User: The target is a transglycosylase SLT domain-containing protein from Gammaproteobacteria, and the binder is a 77-residue minibinder. How does the starting design sit on it?

Target: MGICATELREFVIRPTLEHLDSYSLAAENLLLATAAQESGLGFHLRQDSGERKGLGIYQINEDLHNDIWDNYLALDADLASTVRGIASQHDFLKQPHAELATNLTYSTAIAWLIYRRANVVLPSDCNMMALADCWLKFYPTIQENPSAEHFTSNVKFFIGPETGIAA

Starting binder: QLLDEDYIEVGYHMLAQIIEDARPYLESGRLQVYVDDGDDEELVPNFSPSTLDRSGTYAYSVVEDEDGNDVMRIRRV

The two are predicted to dock like this:
Amino acid sequence: MGICATELREFVIRPTLEHLDSYSLAAENLLLATAAQESGLGFHLRQDSGERKGLGIYQINEDLHNDIWDNYLALDADLASTVRGIASQHDFLKQPHAELATNLTYSTAIAWLIYRRANVVLPSDCNMMALADCWLKFYPTIQENPSAEHFTSNVKFFIGPETGIAA
Amino acid sequence: QLLDEDYIEVGYHMLAQIIEDARPYLESGRLQVYVDDGDDEELVPNFSPSTLDRSGTYAYSVVEDEDGNDVMRIRRV
């Protein structure tokens, strides 16, 4: 059992996307479905897959976290300032990677930027299959043998029968 | 040299952001930065990330001393 999908949308995902000037229902659904697939909506906050360690509801590993900062945020000072402003003050100094697990807004921002750096384009009628294809193609999951069928099954299971995502 | 039990690995840009966010603590003496060059650990007053190789990966730790001030130790990995 993870975080309530409705509450995750309302308190975390939607406000984060709005803060990044990036809101669309398709983007909201993509992030919710990614969290469902990667962690069961926060059923776990840490998982290991061989040498890779995923953190938080989106299971972002430390190398990817560094890469977003060094090779994406470094190129856009205003965006970097916005993202740093989401993170804690002192705790980020001591444990910057742990922020992915402890700060839902911060981890949602980083997860969205992973997709935005990949130049993801989402149709306005983005359905479950379109989300699955997008995740499979562009999200660097630590999971072994990722598939669209597994994604669809997990999203339906963890979000529940009324997903808010078109079939 | 320290055993790697509590070290955190970051790239240059994340480390630079961490240091600049902590600038007021460096200026007030509540944070001290030591840089390990492989042989010795040296206190670097007014540490600036501009002295680091931008292509590097760094390991650092932050430990509180007896007076409640933070001590940061940095090495390149």
């Amino acid at each position: 059992m993870g975080i309530c999908a409705t509450e995750l949308r309302e308190f975390v995902i939607r406000p984060t996307l709005e803060h990044l000037d990036s809101y669309s229902l398709a983007a909201e659904n993509l992030l919710l479905a990614t969290a469902a697939q990667e962690s069961g909506l926060g059923f776990h906050l840490r998982q290991d897959s061989g040498e890779r360690k995923g953190l938080g509801i989106y299971q972002i590993n430390e190398d990817l976290h560094n890469d977003i900062w060094d090779n994406y945020l470094a190129l856009d000072a205003d965006l970097a300032s916005t993202v740093r402003g989401i993170a804690s003050q002192h705790d980020f100094l001591k444990q910057p990677h742990a922020e992915l697990a402890t700060n839902l807004t911060y981890s949602t921002a980083i997860a969205w930027l992973i997709y935005r750096r990949a130049n993801v384009v989402l149709p306005s009628d983005c359905n479950m299959m379109a989300l699955a294809d997008c995740w499979l193609k562009f999200y660097p999951t630590i999971q072994e043998n990722p598939s669209a069928e597994h994604f669809t099954s997990n999203v339906k299971f963890f979000i529940g029968p009324e997903t808010g995502i078109a079939a | 040299q320290l055993l790697d039990e509590d070290y955190i690995e970051v790239g240059y840009h994340m480390l630079a952001q961490i240091i600049e966010d902590a600038r007021p603590y460096l200026e007030s003496g509540r944070l001290q930065v030591y840089v390990d060059d492989g042989d010795d650990e040296e206190l670097v007053p007014n540490f600036s990330p501009s002295t680091l190789d931008r292509s590097g990966t760094y390991a650092y730790s932050v430990v509180e001393d007896e007076d409640g001030n933070d001590v940061m130790r940095i090495r390149r990995v």

Model: All structures and outcomes here are computed rather than measured, so real binding may differ. The binder lays its first helix across a mostly helical site, with Met14 and Ile18 against a patch formed by the target's Trp69, Phe92, Leu93 and Pro96. Strand residues flank this contact, and the binder's Asp21 pairs with the target's Arg84. Each mutant is compared with the template, the best design so far.

User: The binder's Gly11, just before that helix, hydrogen-bonds through its backbone to the target's Asn66. Judge G11T: does binding drop?

Model: Yes, predicted binding drops sharply. The mutant has no reliable docked position, so its contacts cannot be read. A side chain may crowd this close backbone approach, or the chain may need glycine's flexibility.

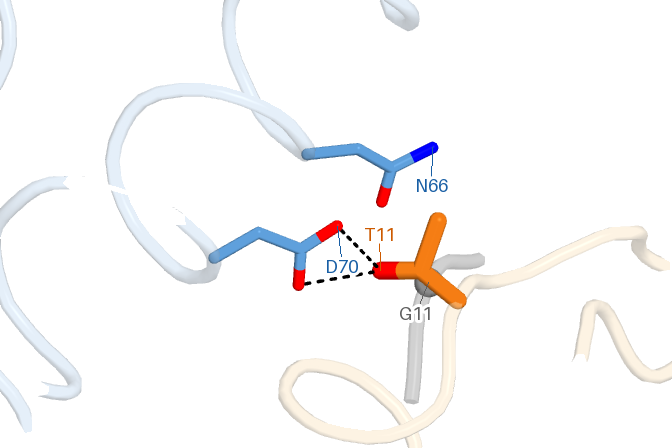
G11T near the target's Asn66 and Asp70, with the old residue in gray, the new in orange and target residues in blue. Only one of the repeated predictions is pictured each time, with dashes for its possible hydrogen bonds; the discussion ignores those that don't recur across predictions.

User: Asp21, on the binder's helix, forms a salt bridge with the target's Arg84. With D21N, is binding tightened or loosened?

Model: Tightened greatly, by the look of the prediction. Asn21 hydrogen-bonds to the target's Arg84 side chain, the backbone of Arg84 and Ser88, and Gln89. The binder's Gln17 and Glu20 also engage Arg84, and Ala22 reaches the target's Leu93. An amide can donate hydrogen bonds as well as accept them, which probably suits this stretch of backbone better than a carboxylate. D21N enters the template.

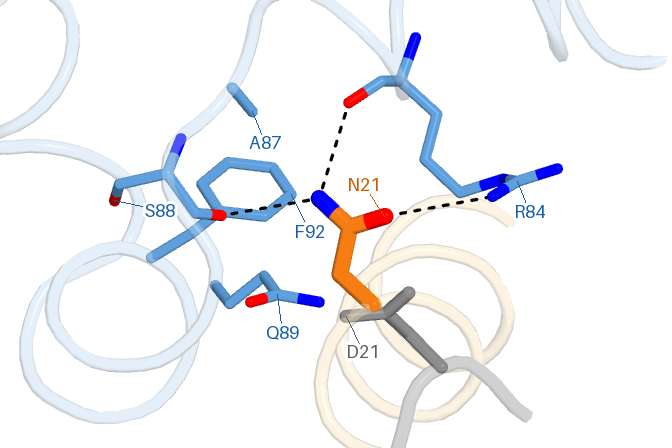
D21N with the target's Arg84, Ala87, Ser88, Gln89 and Phe92.

User: The binder's strand residue Tyr60 rests on the target's Pro96 and hydrogen-bonds to its Leu93 backbone. Could Y60D cost some grip?

Model: Yes, the predicted grip loosens greatly. Asp60 makes no lasting contact, and the binder's Asn21 loses its bonds to the target's Arg84. Aspartate is probably too short and too charged to replace a ring that covers proline while donating a hydrogen bond.

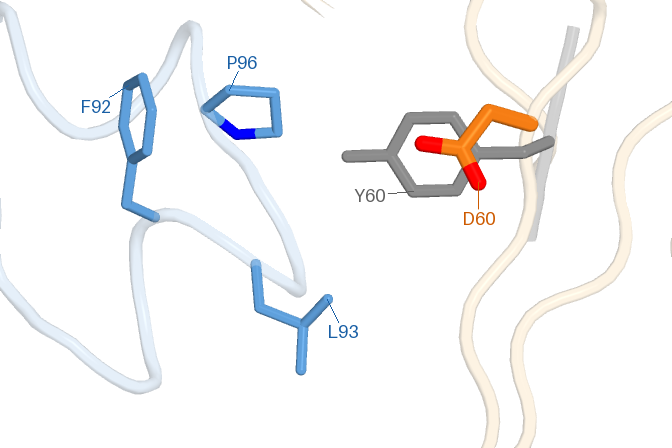
Y60D beside the target's Phe92, Leu93 and Pro96.

User: Ala22, on the binder's helix, touches the target's Leu93. Does binding drop with A22V?

Model: No, it holds steady in the prediction. Val22 touches the target's Gln89 as well as Leu93, so there seems to be room for it but little to gain. The template keeps alanine.

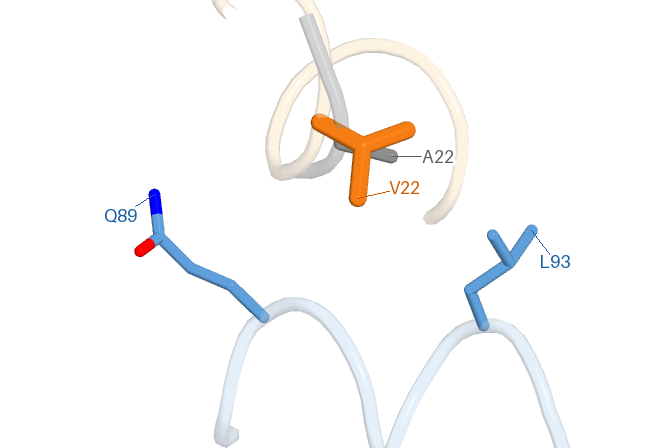
A22V beside the target's Gln89 and Leu93.

User: On the binder's strands, Ile8 lies against the target's Gln95 and Pro96, and Leu31 against its Leu93. Do I8L and L31D together tighten or loosen binding?

Model: They are predicted to loosen it greatly, and no dependable pose emerges. A charge beside the target's Leu93 is a plausible cause, but leucine also suits strands less well than isoleucine, and the two effects cannot be separated.

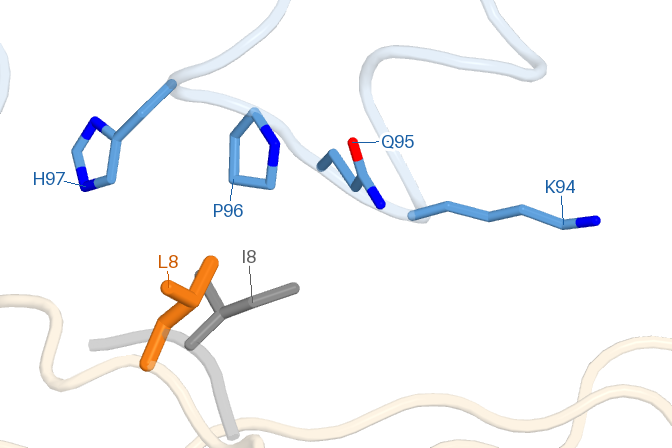
I8L, one of the paired replacements, near the target's Lys94, Gln95, Pro96 and His97.

User: The binder's strand residues Gln32 and Val63 have no regular contact with the target. Could Q32L with V63T weaken the grip?

Model: No, the predicted grip tightens. Neither new residue engages the target, although the binder's Asn21 gains a hydrogen bond to the target's Ala87 backbone. Any effect is presumably indirect, and neither replacement can be credited alone. Both join the template.

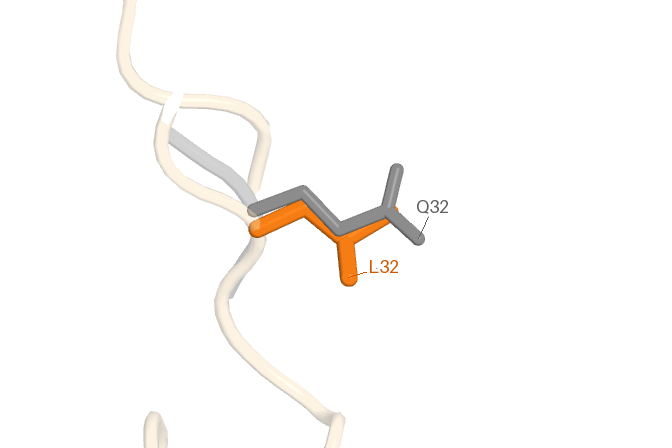
Q32L, one of the paired replacements, with no target residue close enough to draw.

User: The binder's helix residue Ile18 contacts the target's Phe92, Leu93 and Pro96, while its strand residue Val62 meets Leu93 and Lys94. Judge I18A with V62N: does binding drop?

Model: Yes, the computed drop is large. Ala18 no longer reaches Pro96, and Asn62 trades packing against Leu93 for a hydrogen bond to its backbone. Thinner nonpolar cover on this patch is a likely reason, though either replacement could be responsible.

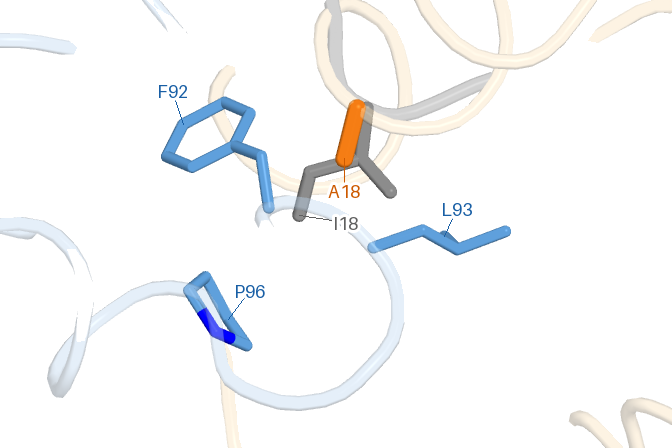
I18A, one of the paired replacements, facing the target's Phe92, Leu93 and Pro96.

User: Gly56 sits in a binder loop, with no persistent target contact. With G56D, is binding tightened or loosened?

Model: Loosened, according to the prediction. Asp56 does not engage the target either, so the contacts offer no explanation. The loop may favor a backbone shape that comes easily to glycine.

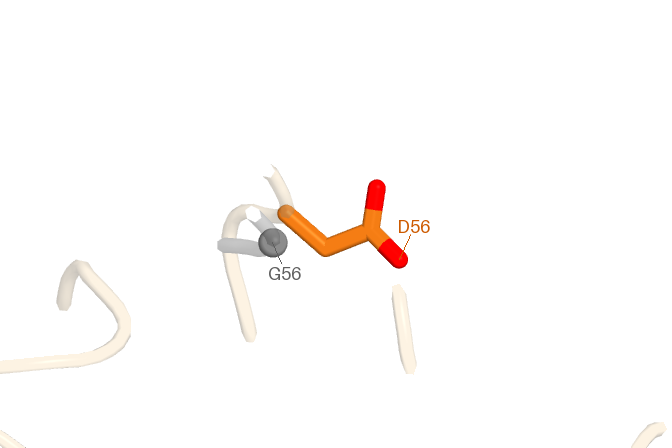
G56D, with no target residue near enough to show.

User: Gln17, on the binder's helix, lies against the target's Trp69 and Arg84 and hydrogen-bonds to the latter. Could Q17A cost some grip?

Model: No, the grip is expected to tighten. Ala17 gives up the hydrogen bond but still touches both residues. A methyl group may fit neatly between them, and alanine also favors a helix. Q17A is carried forward in the template.

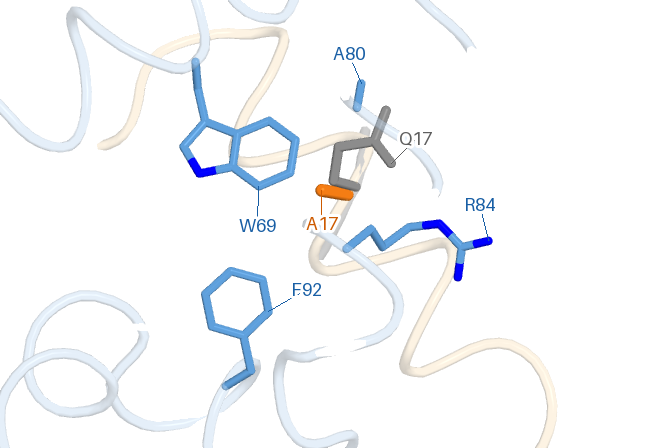
Q17A among the target's Trp69, Ala80, Arg84 and Phe92.

User: Met14, early in the binder's helix, reaches the target's His65, Asn66, Trp69 and His97. Does binding drop with M14T?

Model: Yes, predicted binding falls steeply. Of those partners Thr14 keeps only Trp69, while adding hydrogen bonds to the target's Asp70. These apparently cannot make up for a long nonpolar side chain filling the space.

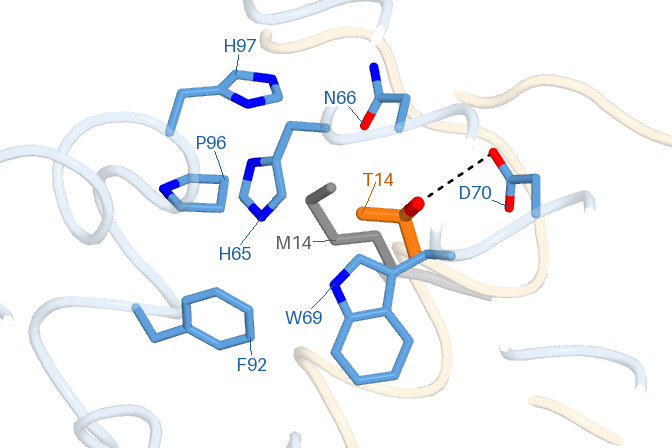
M14T with the target's His65, Asn66, Trp69, Asp70, Phe92, Pro96 and His97.

User: And with M14F in that same space, is binding tightened or loosened?

Model: Seemingly neither, in the prediction. Phe14 keeps the target's His65, Asn66 and Trp69, and reaches Phe92 and Pro96 instead of His97. The backbone at binder positions 11 and 14 also bonds to the target's Asp70. Nonpolar bulk appears to matter more than exact shape. Methionine stays.

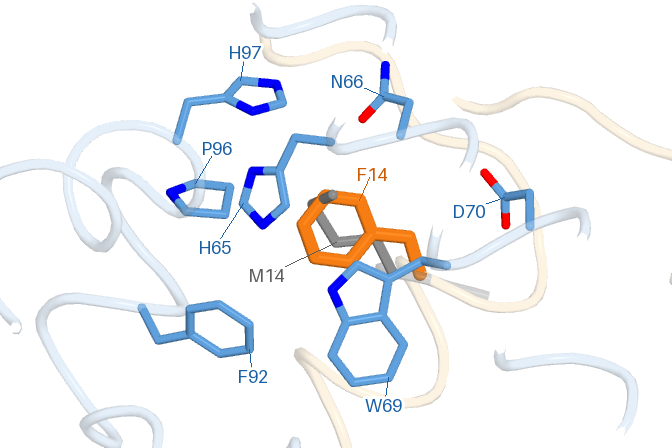
M14F with the target's His65, Asn66, Trp69, Asp70, Phe92, Pro96 and His97.

User: The binder's Ala17 sits against the target's Trp69 and Arg84. Could A17D cost some grip?

Model: Yes, the modelled grip loosens greatly. Asp17 forms a salt bridge with Arg84, but the binder's Glu20 loses touch with that arginine, and Asn21 loses its bonds to the backbone of the target's Arg84 and Ala87. The new charge may disturb that network, and it is probably unwelcome against tryptophan.

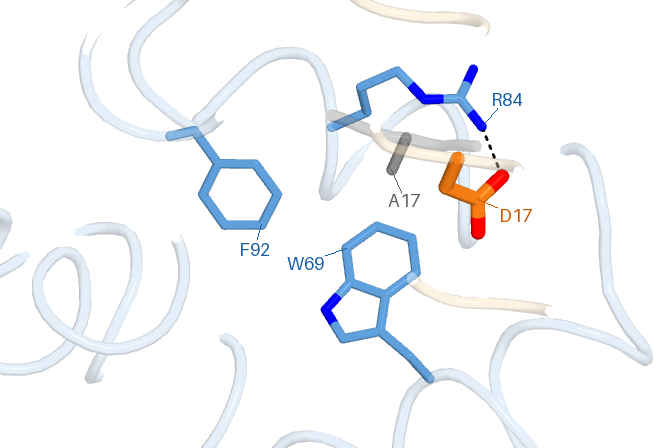
A17D near the target's Trp69, Arg84 and Phe92.

User: Judge A17G, which removes the methyl group touching those same target residues: does binding drop?

Model: Yes, it is predicted to drop. Gly17 only grazes the target's Arg84 and Phe92 and no longer meets Trp69. The methyl group seems to provide useful packing, and glycine may also unsettle the helix.

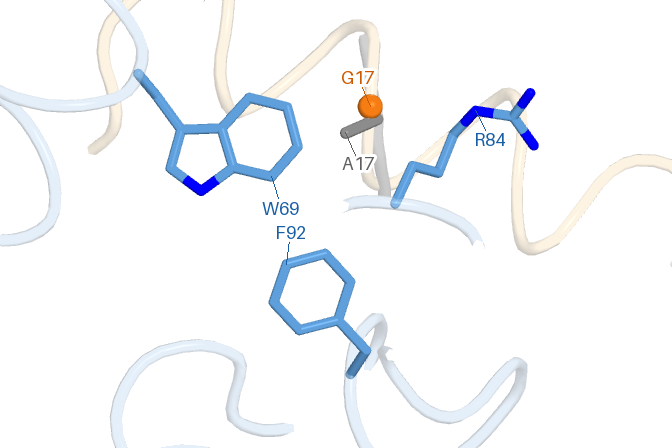
A17G near the target's Trp69, Arg84 and Phe92.

User: Tyr25, farther along the binder's helix, leans on the target's His90. With Y25F, is binding tightened or loosened?

Model: Neither, by the look of the prediction. Phe25 keeps His90 and also touches the target's Gln89, suggesting that the hydroxyl contributes little. The template retains tyrosine.

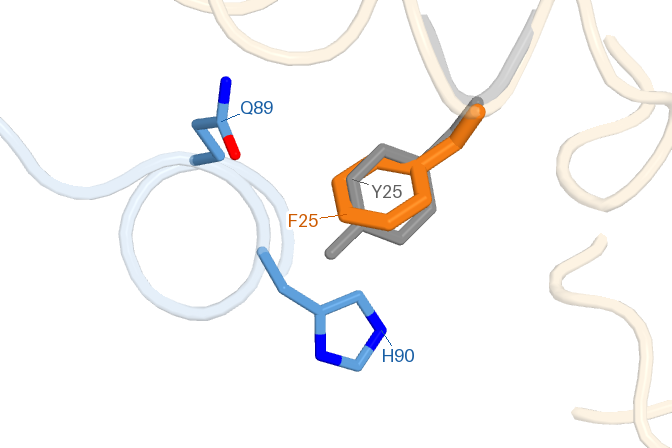
Y25F beside the target's Gln89 and His90.

User: Back at the binder's Gly11, whose backbone bonds to the target's Asn66, could G11A cost some grip?

Model: Yes, the predicted loss is large. Ala11 keeps that bond, and its methyl group meets the target's Asp70. With threonine also faring badly, the position seems to need glycine, either for close approach or for backbone shape.

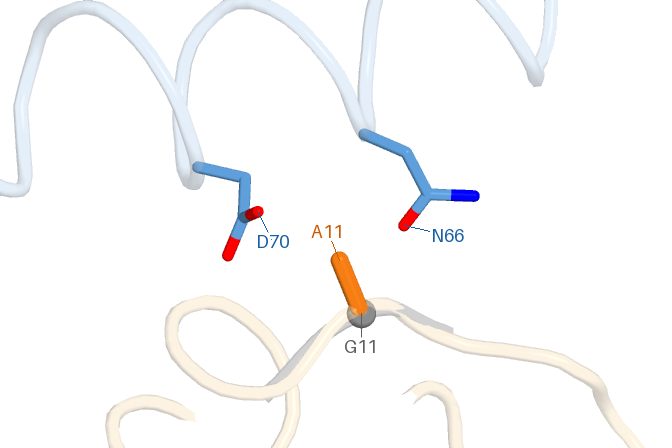
G11A near the target's Asn66 and Asp70.

User: Take the binder's Ala17 again, against the target's Trp69 and Arg84. Does binding drop with A17I?

Model: Yes, computed binding drops. Ile17 touches the same partners, so the contacts alone do not say why. Since alanine beats glutamine, aspartate, glycine and isoleucine, the site probably suits a small, nonpolar, helix-friendly residue.

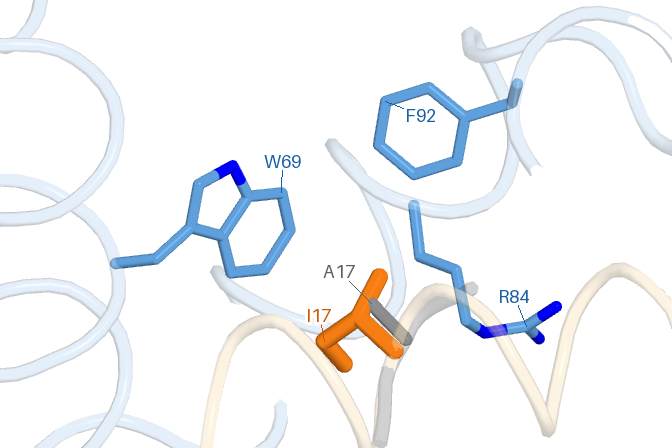
A17I near the target's Trp69, Arg84 and Phe92.

User: The binder's Ala22 now only brushes the target's Leu93. With A22S, is binding tightened or loosened?

Model: Loosened, the prediction suggests. Ser22 makes only faint contact with the target's Gln89 and Leu93. As valine is tolerated, the cost may come from placing a hydroxyl in nonpolar surroundings.

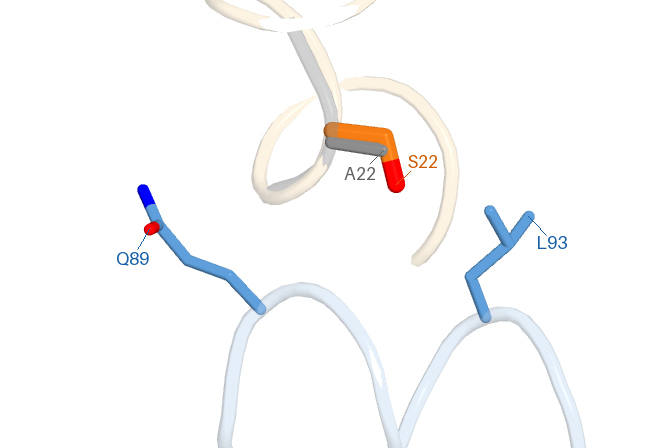
A22S beside the target's Gln89 and Leu93.

User: Which design comes out best overall?

Model: The template carrying Q17A, D21N, Q32L and V63T. It is predicted to bind far better than the starting design, with a confidently modelled interface.

Final binder: QLLDEDYIEVGYHMLAAIIENARPYLESGRLLVYVDDGDDEELVPNFSPSTLDRSGTYAYSVTEDEDGNDVMRIRRV

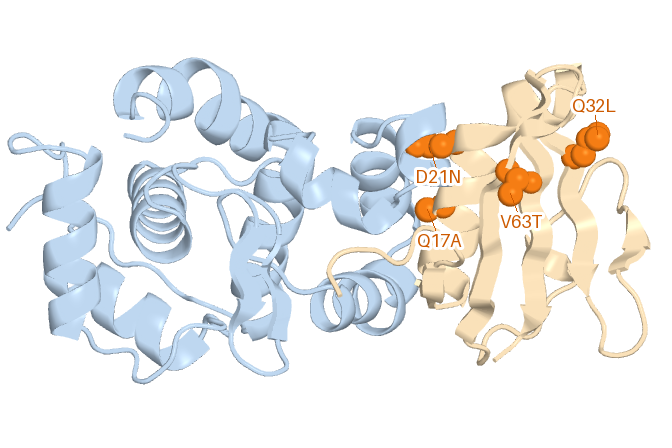
The final complex, with the target in pale blue, the binder in pale orange and the side chains that differ from the start as orange spheres.

User: What does this target want from a binder?

Model: The predictions favor nonpolar cover over the target's Trp69, Phe92, Leu93 and Pro96. On the binder, that means a large side chain at 14, methionine or phenylalanine, and Tyr60 with its ring and hydroxyl. Ile8, Ile18, Leu31 and Val62 also line this surface, though they change only in pairs, so their individual worth is uncertain.

Around the target's Arg84, the predictions favor alanine at binder position 17 and asparagine at 21, whose amide bonds to the target's backbone. They also favor glycine at 11 and 56, and the Leu32 and Thr63 pair away from the interface. Position 22 accepts alanine or valine, and 25 accepts tyrosine or phenylalanine.

They disfavor a side chain at 11, short polar residues at 14, 22 or 60, and anything tried at 17 that is larger or smaller than alanine. Aspartate at 17 or 21 is also best avoided: each forms a salt bridge with the target's Arg84, yet is predicted to bind far worse than the preferred neutral residue.